# Reading an Antibody Interface on the Copper Chaperone CopZ

Target, the copper chaperone CopZ from Bacillota: MKEVTLKVQGMTCGHCKMTVERALHNLSGVAKVDVDLAGKTVKVGFNPEKVAEADLKKAIADAGYDVVN
Starting antibody, heavy then light chain, each numbered sequentially from its first residue: VH: QVQLVQSGAEVKKPGASVKVSCKASGYTSEDDWTNWVRQAPGQGLEWMGNILLSEGATNYNEKFKNRVTMTRDTSTSTVYMELSSLRSEDTAVYYCARLSDDDVDYWGQGTLVTVSS VL: DIVMTQSPDSLAVSLGERATINCKSSQSLYIPYYGKNNLTWYQQKPGQPPKLLIYWGSTRESGVPDRFSGSGSGTDFTLTISSLQAEDVAVYYCQNGRGDALTFGGGTKVEIK

The two are predicted to dock like this:
């Protein structure tokens, strides 16, 4: 089980937290999602044999938010 | 019934600051952003930023980032917008609003801020 | 920040005729997760705060008459009033819902010719 913290912009709406959580939990291998709206980060616990960090970033991008470095 | 009530009109001199309040009543305690939108006389709507009452998270329009501060008081369900270094072009009606992309929106009554020497 | 550009600045239309308002964003508002564009339309009458008309590009808010419709995708959007009524005299704004700043277009004033 691996953990990554992603910096995410655009989470400015009332449903943003729930949308990000759902988008990530739809991926097989995601175990834990922690959205920090004030810190503008998303922490993800995942199984790297089932899902890659690139897949996490794509799910967030497809939900309409920008993952930044 | 959700209602956003703003503080009264203000007259300020250039260089001063103004702090406008927005109190929610009838509000559920759900995580909702309060947006601040201003409108100068005869001009369009301008989004200034928002604040999340429950967590204090903020997002600012880059145009105002160095002059605007949004704060909250959870005990009174009130958010505040403070604009510093006022100039004549800051004369506007300032609205607080719950802007929703999938729900009924709610707007405060507006607060006229006049900046004149 | 996403720049929202509306045209025309003002529009005069005879009662019962079609009014068409255009809005262009500096980048795509399409959200693959929803299969929709995060674009909102507001109506504002003199002395009043704005009123939500259409969200997610084409979904009418409850109580908004069928003569109002939103269309377009990506970066190009249109608000259409199919048969203008006297109560539709107002300024109309588009707003992006995707960016870090939820920017508005400059507005389009609709008047009766």
């Amino acid at each position: 089980m691996k953990e990554v913290t992603l910096k995410v912009q655009g989470m400015t709406c009332g449903h943003c937290k729930m949308t990000v959580e759902r988008a990530l939990h739809n991926l097989s291998g995601v175990a834990k999602v922690d959205v920090d709206l004030a810190g503008k980060t998303v922490k993800v616990g995942f199984n790297p044999e089932k899902v890659a960090e690139a897949d996490l970033k794509k799910a967030i991008a497809d939900a309409g938010y920008d993952v930044v470095n | 019934q959700v209602q956003l009530v703003q503080s009264g009109a203000e007259v300020k001199k250039p260089g001063a600051s103004v702090k406008v309040s927005c109190k929610a009543s009838g509000y559920t305690s759900e995580d909702d952003w309060t947006n601040w939108v201003r409108q100068a006389p005869g001009q369009g709507l301008e989004w200034m930023g928002n604040i999340l009452l429950s967590e204090g998270a903020t997002n600012y329009n880059e145009k105002f980032k160095n002059r605007v501060t949004m704060t909250r008081d959870t005990s009174t369900s009130t958010v505040y917008m403070e604009l510093s270094s006022l100039r004549s072009e800051d004369t506007a009606v300032y609205y607080c609003a719950r802007l929703s992309d999938d729900d009924v929106d709610y707007w405060g009554q507006g607060t006229l801020v006049t900046v004149s020497s | 920040d996403i720049v929202m550009t509306q045209s025309p600045d003002s529009l005069a239309v005879s009662l019962g005729e079609r009014a068409t308002i255009n809005c262009k964003s500096s980048q795509s508002l399409y959200i693959p997760y929803y299969g929709k564009n995060n674009l909102t339309w507001y109506q504002q009458k003199p002395g009043q705060p704005p009123k939500l008309l259409i969200y997610w590009g084409s979904t009418r808010e409850s109580g908004v008459p069928d003569r109002f419709s939103g269309s377009g995708s990506g970066t190009d959007f249109t608000l259409t009033i199919s048969s203008l009524q006297a109560e539709d005299v107002a300024v109309y704004y588009c707003q992006n819902g995707r960016g870090d700043a939820l920017t508005f277009g400059g507005g389009t004033k609709v008047e009766i010719k």

Every structure and every binding outcome here is a computed prediction from modelled complexes, not a measurement.

## The A63–G64 corner and the Q9–G10 loop

With heavy A57V + light I31L, this binder is predicted to grip the target worse than the starting antibody, which stays the baseline. Heavy A57, in CDR2, packs on the target's A38; light I31, in CDR1, packs on A63 and G64. Neither new side chain is placed with confidence. Both changes keep the side chains nonpolar, so the contacts offer no clear reason for the loss.

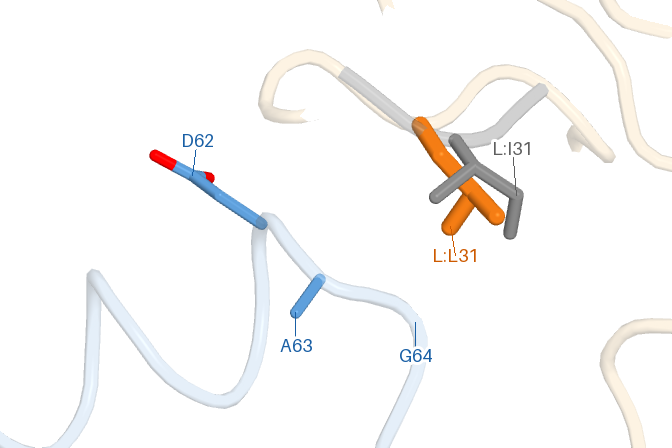
Light I31L, shown beside the target's D62, A63 and G64, with the old side chain gray, the new one orange and the target blue. Dashes in these pictures mark polar contacts in a single prediction; a bond that most other predictions lack is treated as absent in the text.

Light Y33A + light D100E is expected to disfavor binding, and the baseline stands. In the baseline, light Y33 (CDR1) packs on the target's T19, A23 and A63, and its backbone hydrogen-bonds with that of D62. Light D100 (CDR3) packs on Q9 and hydrogen-bonds to the backbone of G10. The model gives no dependable position for either replacement. Alanine lacks tyrosine's broad aromatic ring, which may be part of the cost, but the pair cannot be separated.

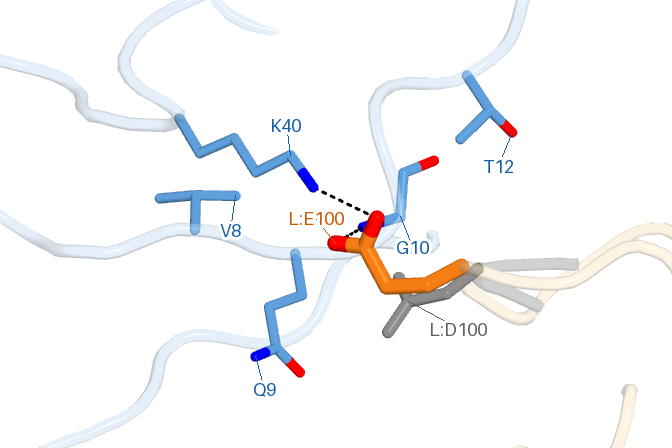
Light D100E, shown with the target's V8, Q9, G10, T12 and K40.

## Heavy CDR3 facing H15

For heavy D102Y + heavy V104I, the predicted standing against the target is about equal to the baseline's, so neither change is carried forward. Heavy D102 hydrogen-bonds to the target's H15; Y102 packs on H15 instead. Position 104 has no steady contact before or after. One plausible reading is that aromatic packing makes up for the lost hydrogen bond.

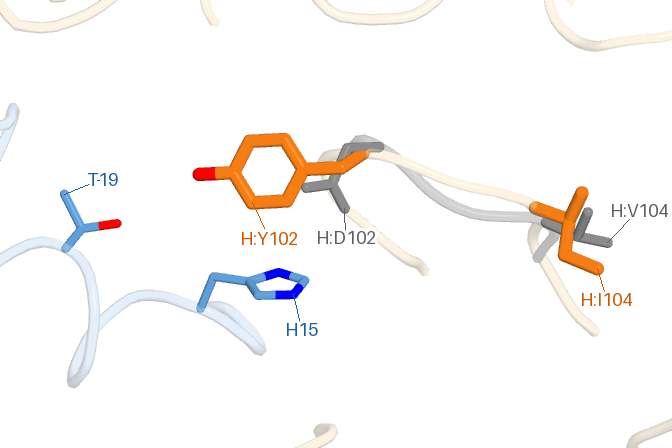
Heavy D102Y and V104I, shown with the target's H15 and T19.

With heavy D102T + light R98A, this binder is predicted to grip the target far worse, and the baseline is kept. Heavy D102 again starts with its hydrogen bond to H15, while light R98, in CDR3, makes only slight contact with the target's G10, A61 and G64. Neither replacement settles into a reliable position. Alanine gives up arginine's length and charge, yet such light contacts hardly account for so large a drop.

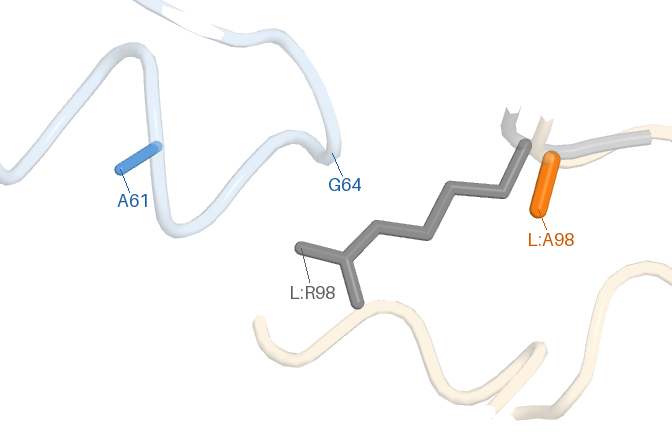
Light R98A, shown with the target's A61 and G64.

Heavy D102E + light I31N is modelled as strongly disfavoring binding, and the baseline remains. Glutamate keeps the negative charge of heavy D102 but is longer; asparagine replaces the nonpolar side chain that light I31 packs on the target's A63 and G64. Neither new residue is positioned with confidence. A polar side chain probably suits that nonpolar corner poorly, though either change could carry the loss.

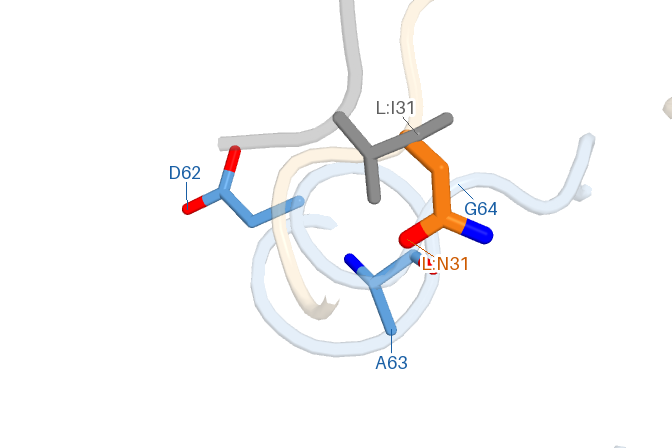
Light I31N, shown with the target's D62, A63 and G64.

## Light CDR1 beside D62 and K58

For heavy D105F + light P32K, the predicted binding is far better than the baseline's, and both changes are carried forward. Heavy 105, in CDR3, has no steady target contact as either residue. Light P32 packs on the target's D62; K32 still does, adds a backbone-to-backbone hydrogen bond with D62, and sits near the like-charged K58. Elsewhere, heavy D31 and W33 now pack on L37, and W33's hydrogen bond moves from the backbone of C13 to that of M11, while heavy N59 stops packing on T12. Lysine's attraction to the acidic D62 may help, but D105F was never tested apart from it.

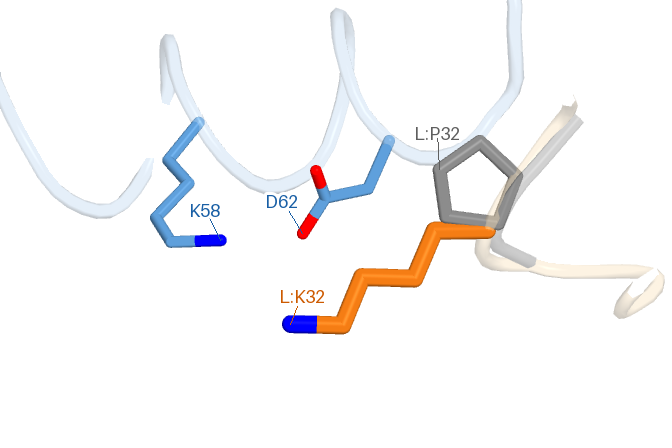
Light P32K, shown with the target's K58 and D62.

## T19, A38 and the light-chain tyrosines

With heavy E55I + light Y34H, this binder is predicted to grip the target far worse than the new baseline, which stays. Heavy E55 (CDR2) packs on the target's A38 close to the like-charged D36; I55 keeps the packing and removes the charge. Light Y34 (CDR1) hydrogen-bonds to T19 and packs on it, whereas H34 only grazes T19 and A63. Heavy W33 also loses its contacts with M11 and L37, and heavy L52 its packing on A38. The weakened hold on T19 is a likely contributor.

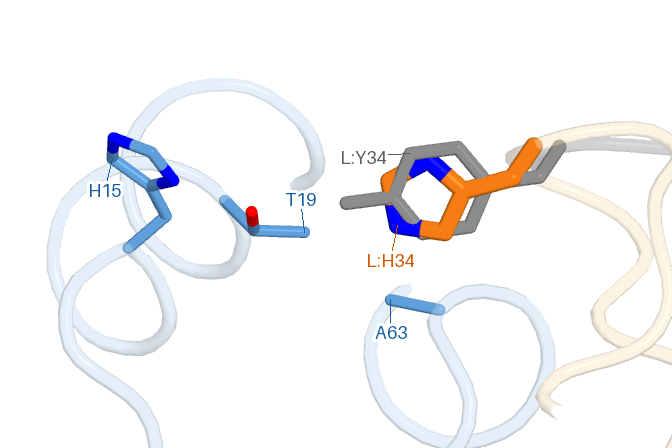
Light Y34H, shown with the target's H15, T19 and A63.

Light Y33A + light R98T is expected to disfavor binding strongly, and the baseline is unchanged. A33 keeps the backbone hydrogen bond with the target's D62 but loses the packing on T19, A23 and A63. R98, which in this baseline packs on G64 and forms a salt bridge with D66, becomes a threonine with no steady contact. Heavy W33 also stops packing on L37. Losing an aromatic ring and a charge pair together fits the drop, without showing which matters more.

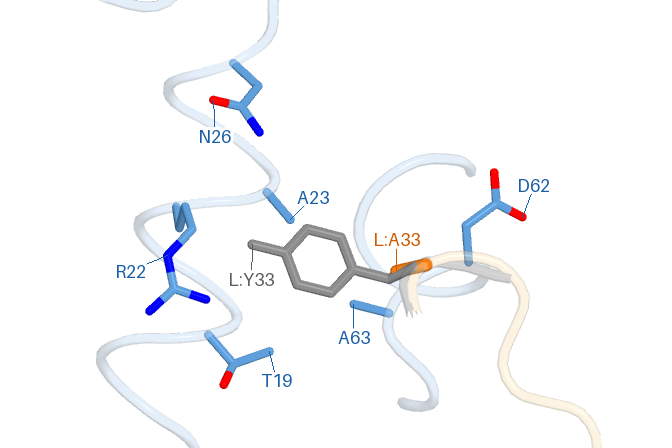
Light Y33A, shown with the target's T19, R22, A23, N26, D62 and A63.

## From H15 to G64 and D66

For heavy S100L + heavy D101I, the predicted result is about level with the baseline, which is retained. Both residues lie in CDR3 and at first only brush the target's H15. L100 does no more than that, while I101 packs on H15. The added nonpolar contact apparently brings no net gain.

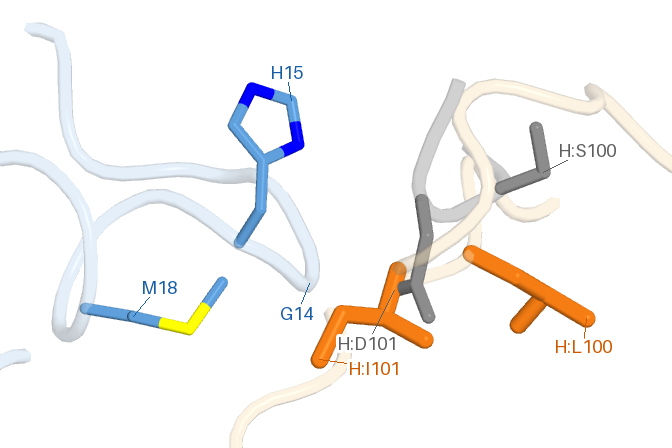
Heavy D101I and S100L, shown with the target's G14, H15 and M18.

With light I31K + light R98I, this binder is predicted to grip the target far worse, and the baseline holds. I31 packs on the target's A63 and G64; R98 packs on G64 and pairs with the acidic D66. Neither replacement has a trustworthy modelled position. The swap puts a charge where a nonpolar side chain was and removes one facing D66, a plausible double mismatch.

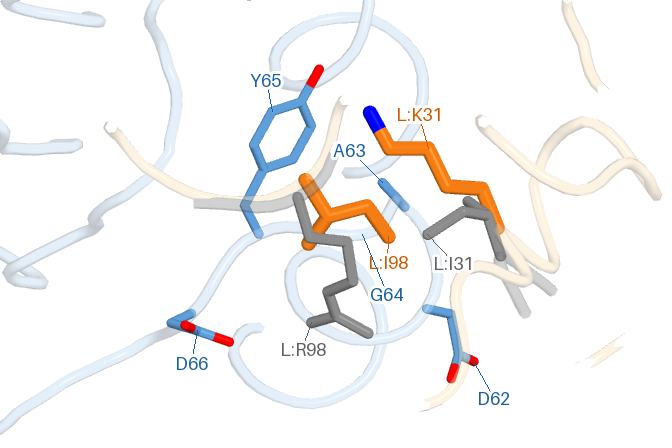
Light I31K and R98I, shown with the target's D62, A63, G64, Y65 and D66.

## L37–A38, H15 and C13

Heavy L52I + light Y34T is modelled as disfavoring binding, so the baseline stays. Heavy L52 (CDR2) packs on the target's L37 and A38; I52 reaches only L37. Light Y34 loses both its hydrogen bond to T19 and its packing there, since T34 has no steady contact. Heavy W33 leaves L37 and light Y33 leaves A23. Threonine is much smaller than tyrosine, which may explain the gap at T19.

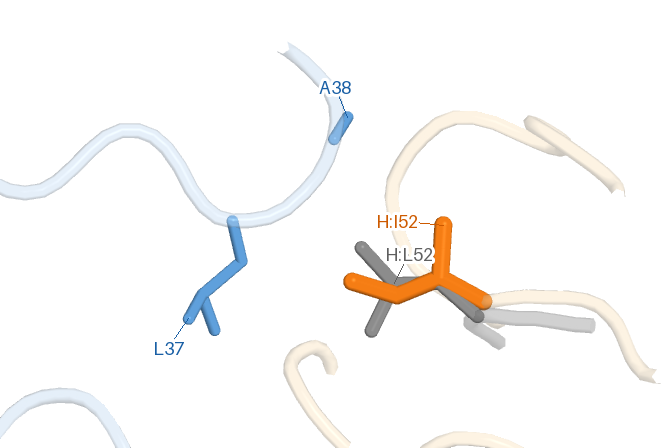
Heavy L52I, shown with the target's L37 and A38.

For heavy D32E + heavy D103S, predicted binding is worse than the baseline's, and neither change is kept. Position 32, in CDR1, only skims the target's G14 as either residue. D103, in CDR3, hydrogen-bonds to H15, but S103 has no steady contact. The missing hydrogen bond is the more visible difference, though not proof that D103S alone is responsible.

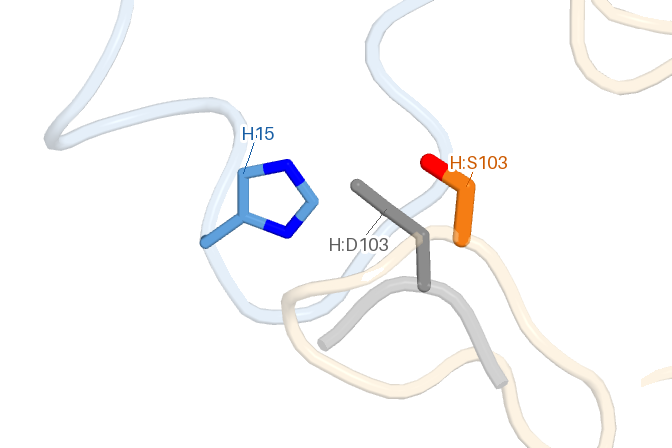
Heavy D103S, shown with the target's H15.

With heavy S100T + light R98E, this binder is predicted to grip the target worse, and the baseline remains. Heavy 100 makes only marginal contact with the target's H15 before and after. Light R98 gives up its packing on G64 and its salt bridge with D66, leaving E98 with a faint touch on G64. Glutamate would repel D66 rather than attract it, a reasonable explanation for at least part of the loss.

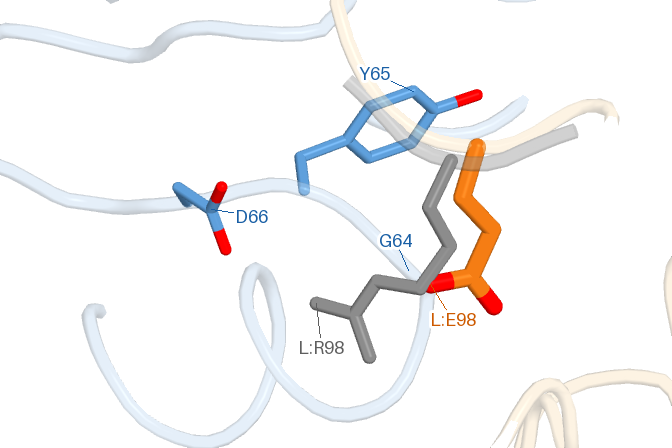
Light R98E, shown with the target's G64, Y65 and D66.

Heavy L99D + light I31V is expected to disfavor binding strongly, leaving the baseline in place. V31 still packs on the target's A63 and G64. Heavy L99 (CDR3) packs on C13, while D99 makes only loose contact with T12, C13 and G14. Heavy W33 gives up L37 and the backbone of M11 for that of C13, and D31 also leaves L37; heavy N59 gains packing on T12, and light D100 on Q9. A charged side chain probably replaces leucine poorly here.

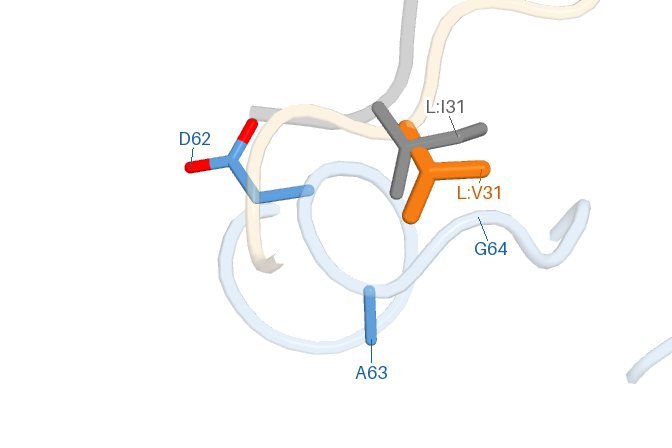
Light I31V, shown with the target's D62, A63 and G64.

## Loop edges around A63, Y65 and T12

For heavy E30A + light G97P, the predicted binding is better than the baseline's, and both changes are carried forward. Neither position, one in heavy CDR1 and the other in light CDR3, has a steady target contact before or after. Nearby, light R98 exchanges its contacts with the target's G64 and D66 for a hydrogen bond to the backbone of A63, light D100 packs on Q9, and heavy W33 stops packing on L37. These mixed shifts do not clearly explain the gain.

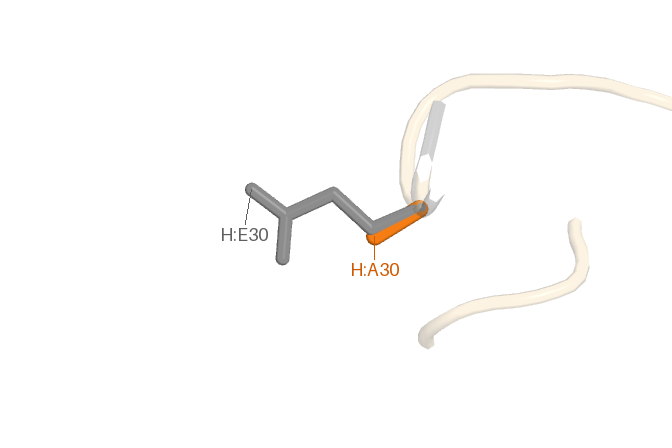
Heavy E30A, with no target residue close enough to be drawn.

With light R98N + light G99P, this binder is predicted to grip the target far worse, and the baseline is kept. R98 now hydrogen-bonds to the backbone of the target's A63 and packs on Y65; N98 has no steady contact. G99's backbone hydrogen-bonds to T12, whereas P99 packs on G10 instead. Asparagine is shorter and uncharged, which may cost the first set of contacts.

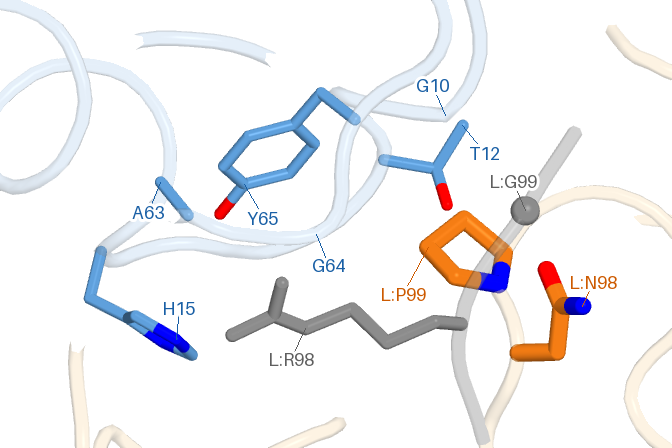
Light R98N and G99P, shown with the target's G10, T12, H15, A63, G64 and Y65.

Heavy L99K + light Y34I is modelled as strongly disfavoring binding, and the baseline stands. K99 still packs on the target's C13, as L99 does. Light Y34 hydrogen-bonds to T19, but I34 has no steady contact there, and light D100 stops packing on Q9. Isoleucine's side chain cannot hydrogen-bond, which fits the loss at T19.

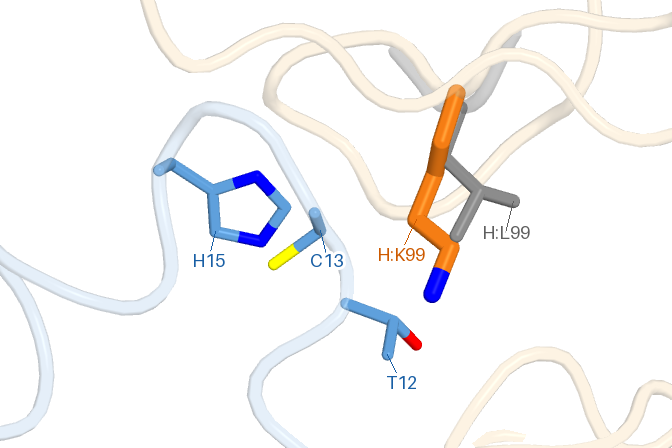
Heavy L99K, shown with the target's T12, C13 and H15.

The overall best design carries heavy E30A and D105F with light P32K and G97P, and is predicted to bind far better than the starting antibody: VH: QVQLVQSGAEVKKPGASVKVSCKASGYTSADDWTNWVRQAPGQGLEWMGNILLSEGATNYNEKFKNRVTMTRDTSTSTVYMELSSLRSEDTAVYYCARLSDDDVFYWGQGTLVTVSS VL: DIVMTQSPDSLAVSLGERATINCKSSQSLYIKYYGKNNLTWYQQKPGQPPKLLIYWGSTRESGVPDRFSGSGSGTDFTLTISSLQAEDVAVYYCQNPRGDALTFGGGTKVEIK

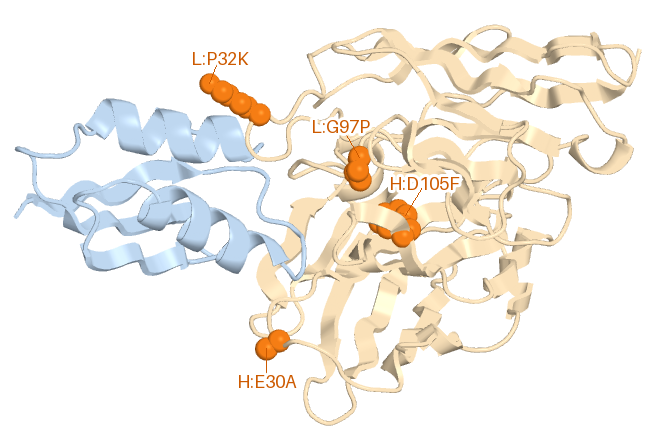
The whole final complex, with the target pale blue, the binder pale orange and the changed side chains as orange spheres.

## What this target wants from a binder

The predictions favor a light chain that keeps aromatic Y33 against T19, A23 and A63, and Y34 within hydrogen-bonding reach of T19. Every replacement tried at either position lost, always alongside another change. Light 31 favors isoleucine beside A63 and G64: polar, charged and even other nonpolar substitutes all sat in losing pairs. Light 98 favors arginine, whose partners shift between baselines; shorter, nonpolar or acidic replacements are best avoided. Lysine at light 32 is promising beside D62, though its benefit is not separated from that of heavy D105F.

On the heavy chain, leucine at 99 suits C13, and both charged replacements appeared in large losses. Keeping L52 against L37 and A38, and D103 near H15, is also favored, on the evidence of one paired change each. Position 102 is selective: tyrosine was neutral, while threonine and glutamate came with large losses. Positions 100 and 101 accepted nonpolar side chains without gain.

Finally, E30A + G97P improved the prediction without touching the target, so residues outside the direct contacts deserve testing too. Since every mutant combined two changes, single changes would be the natural way to settle which ones matter.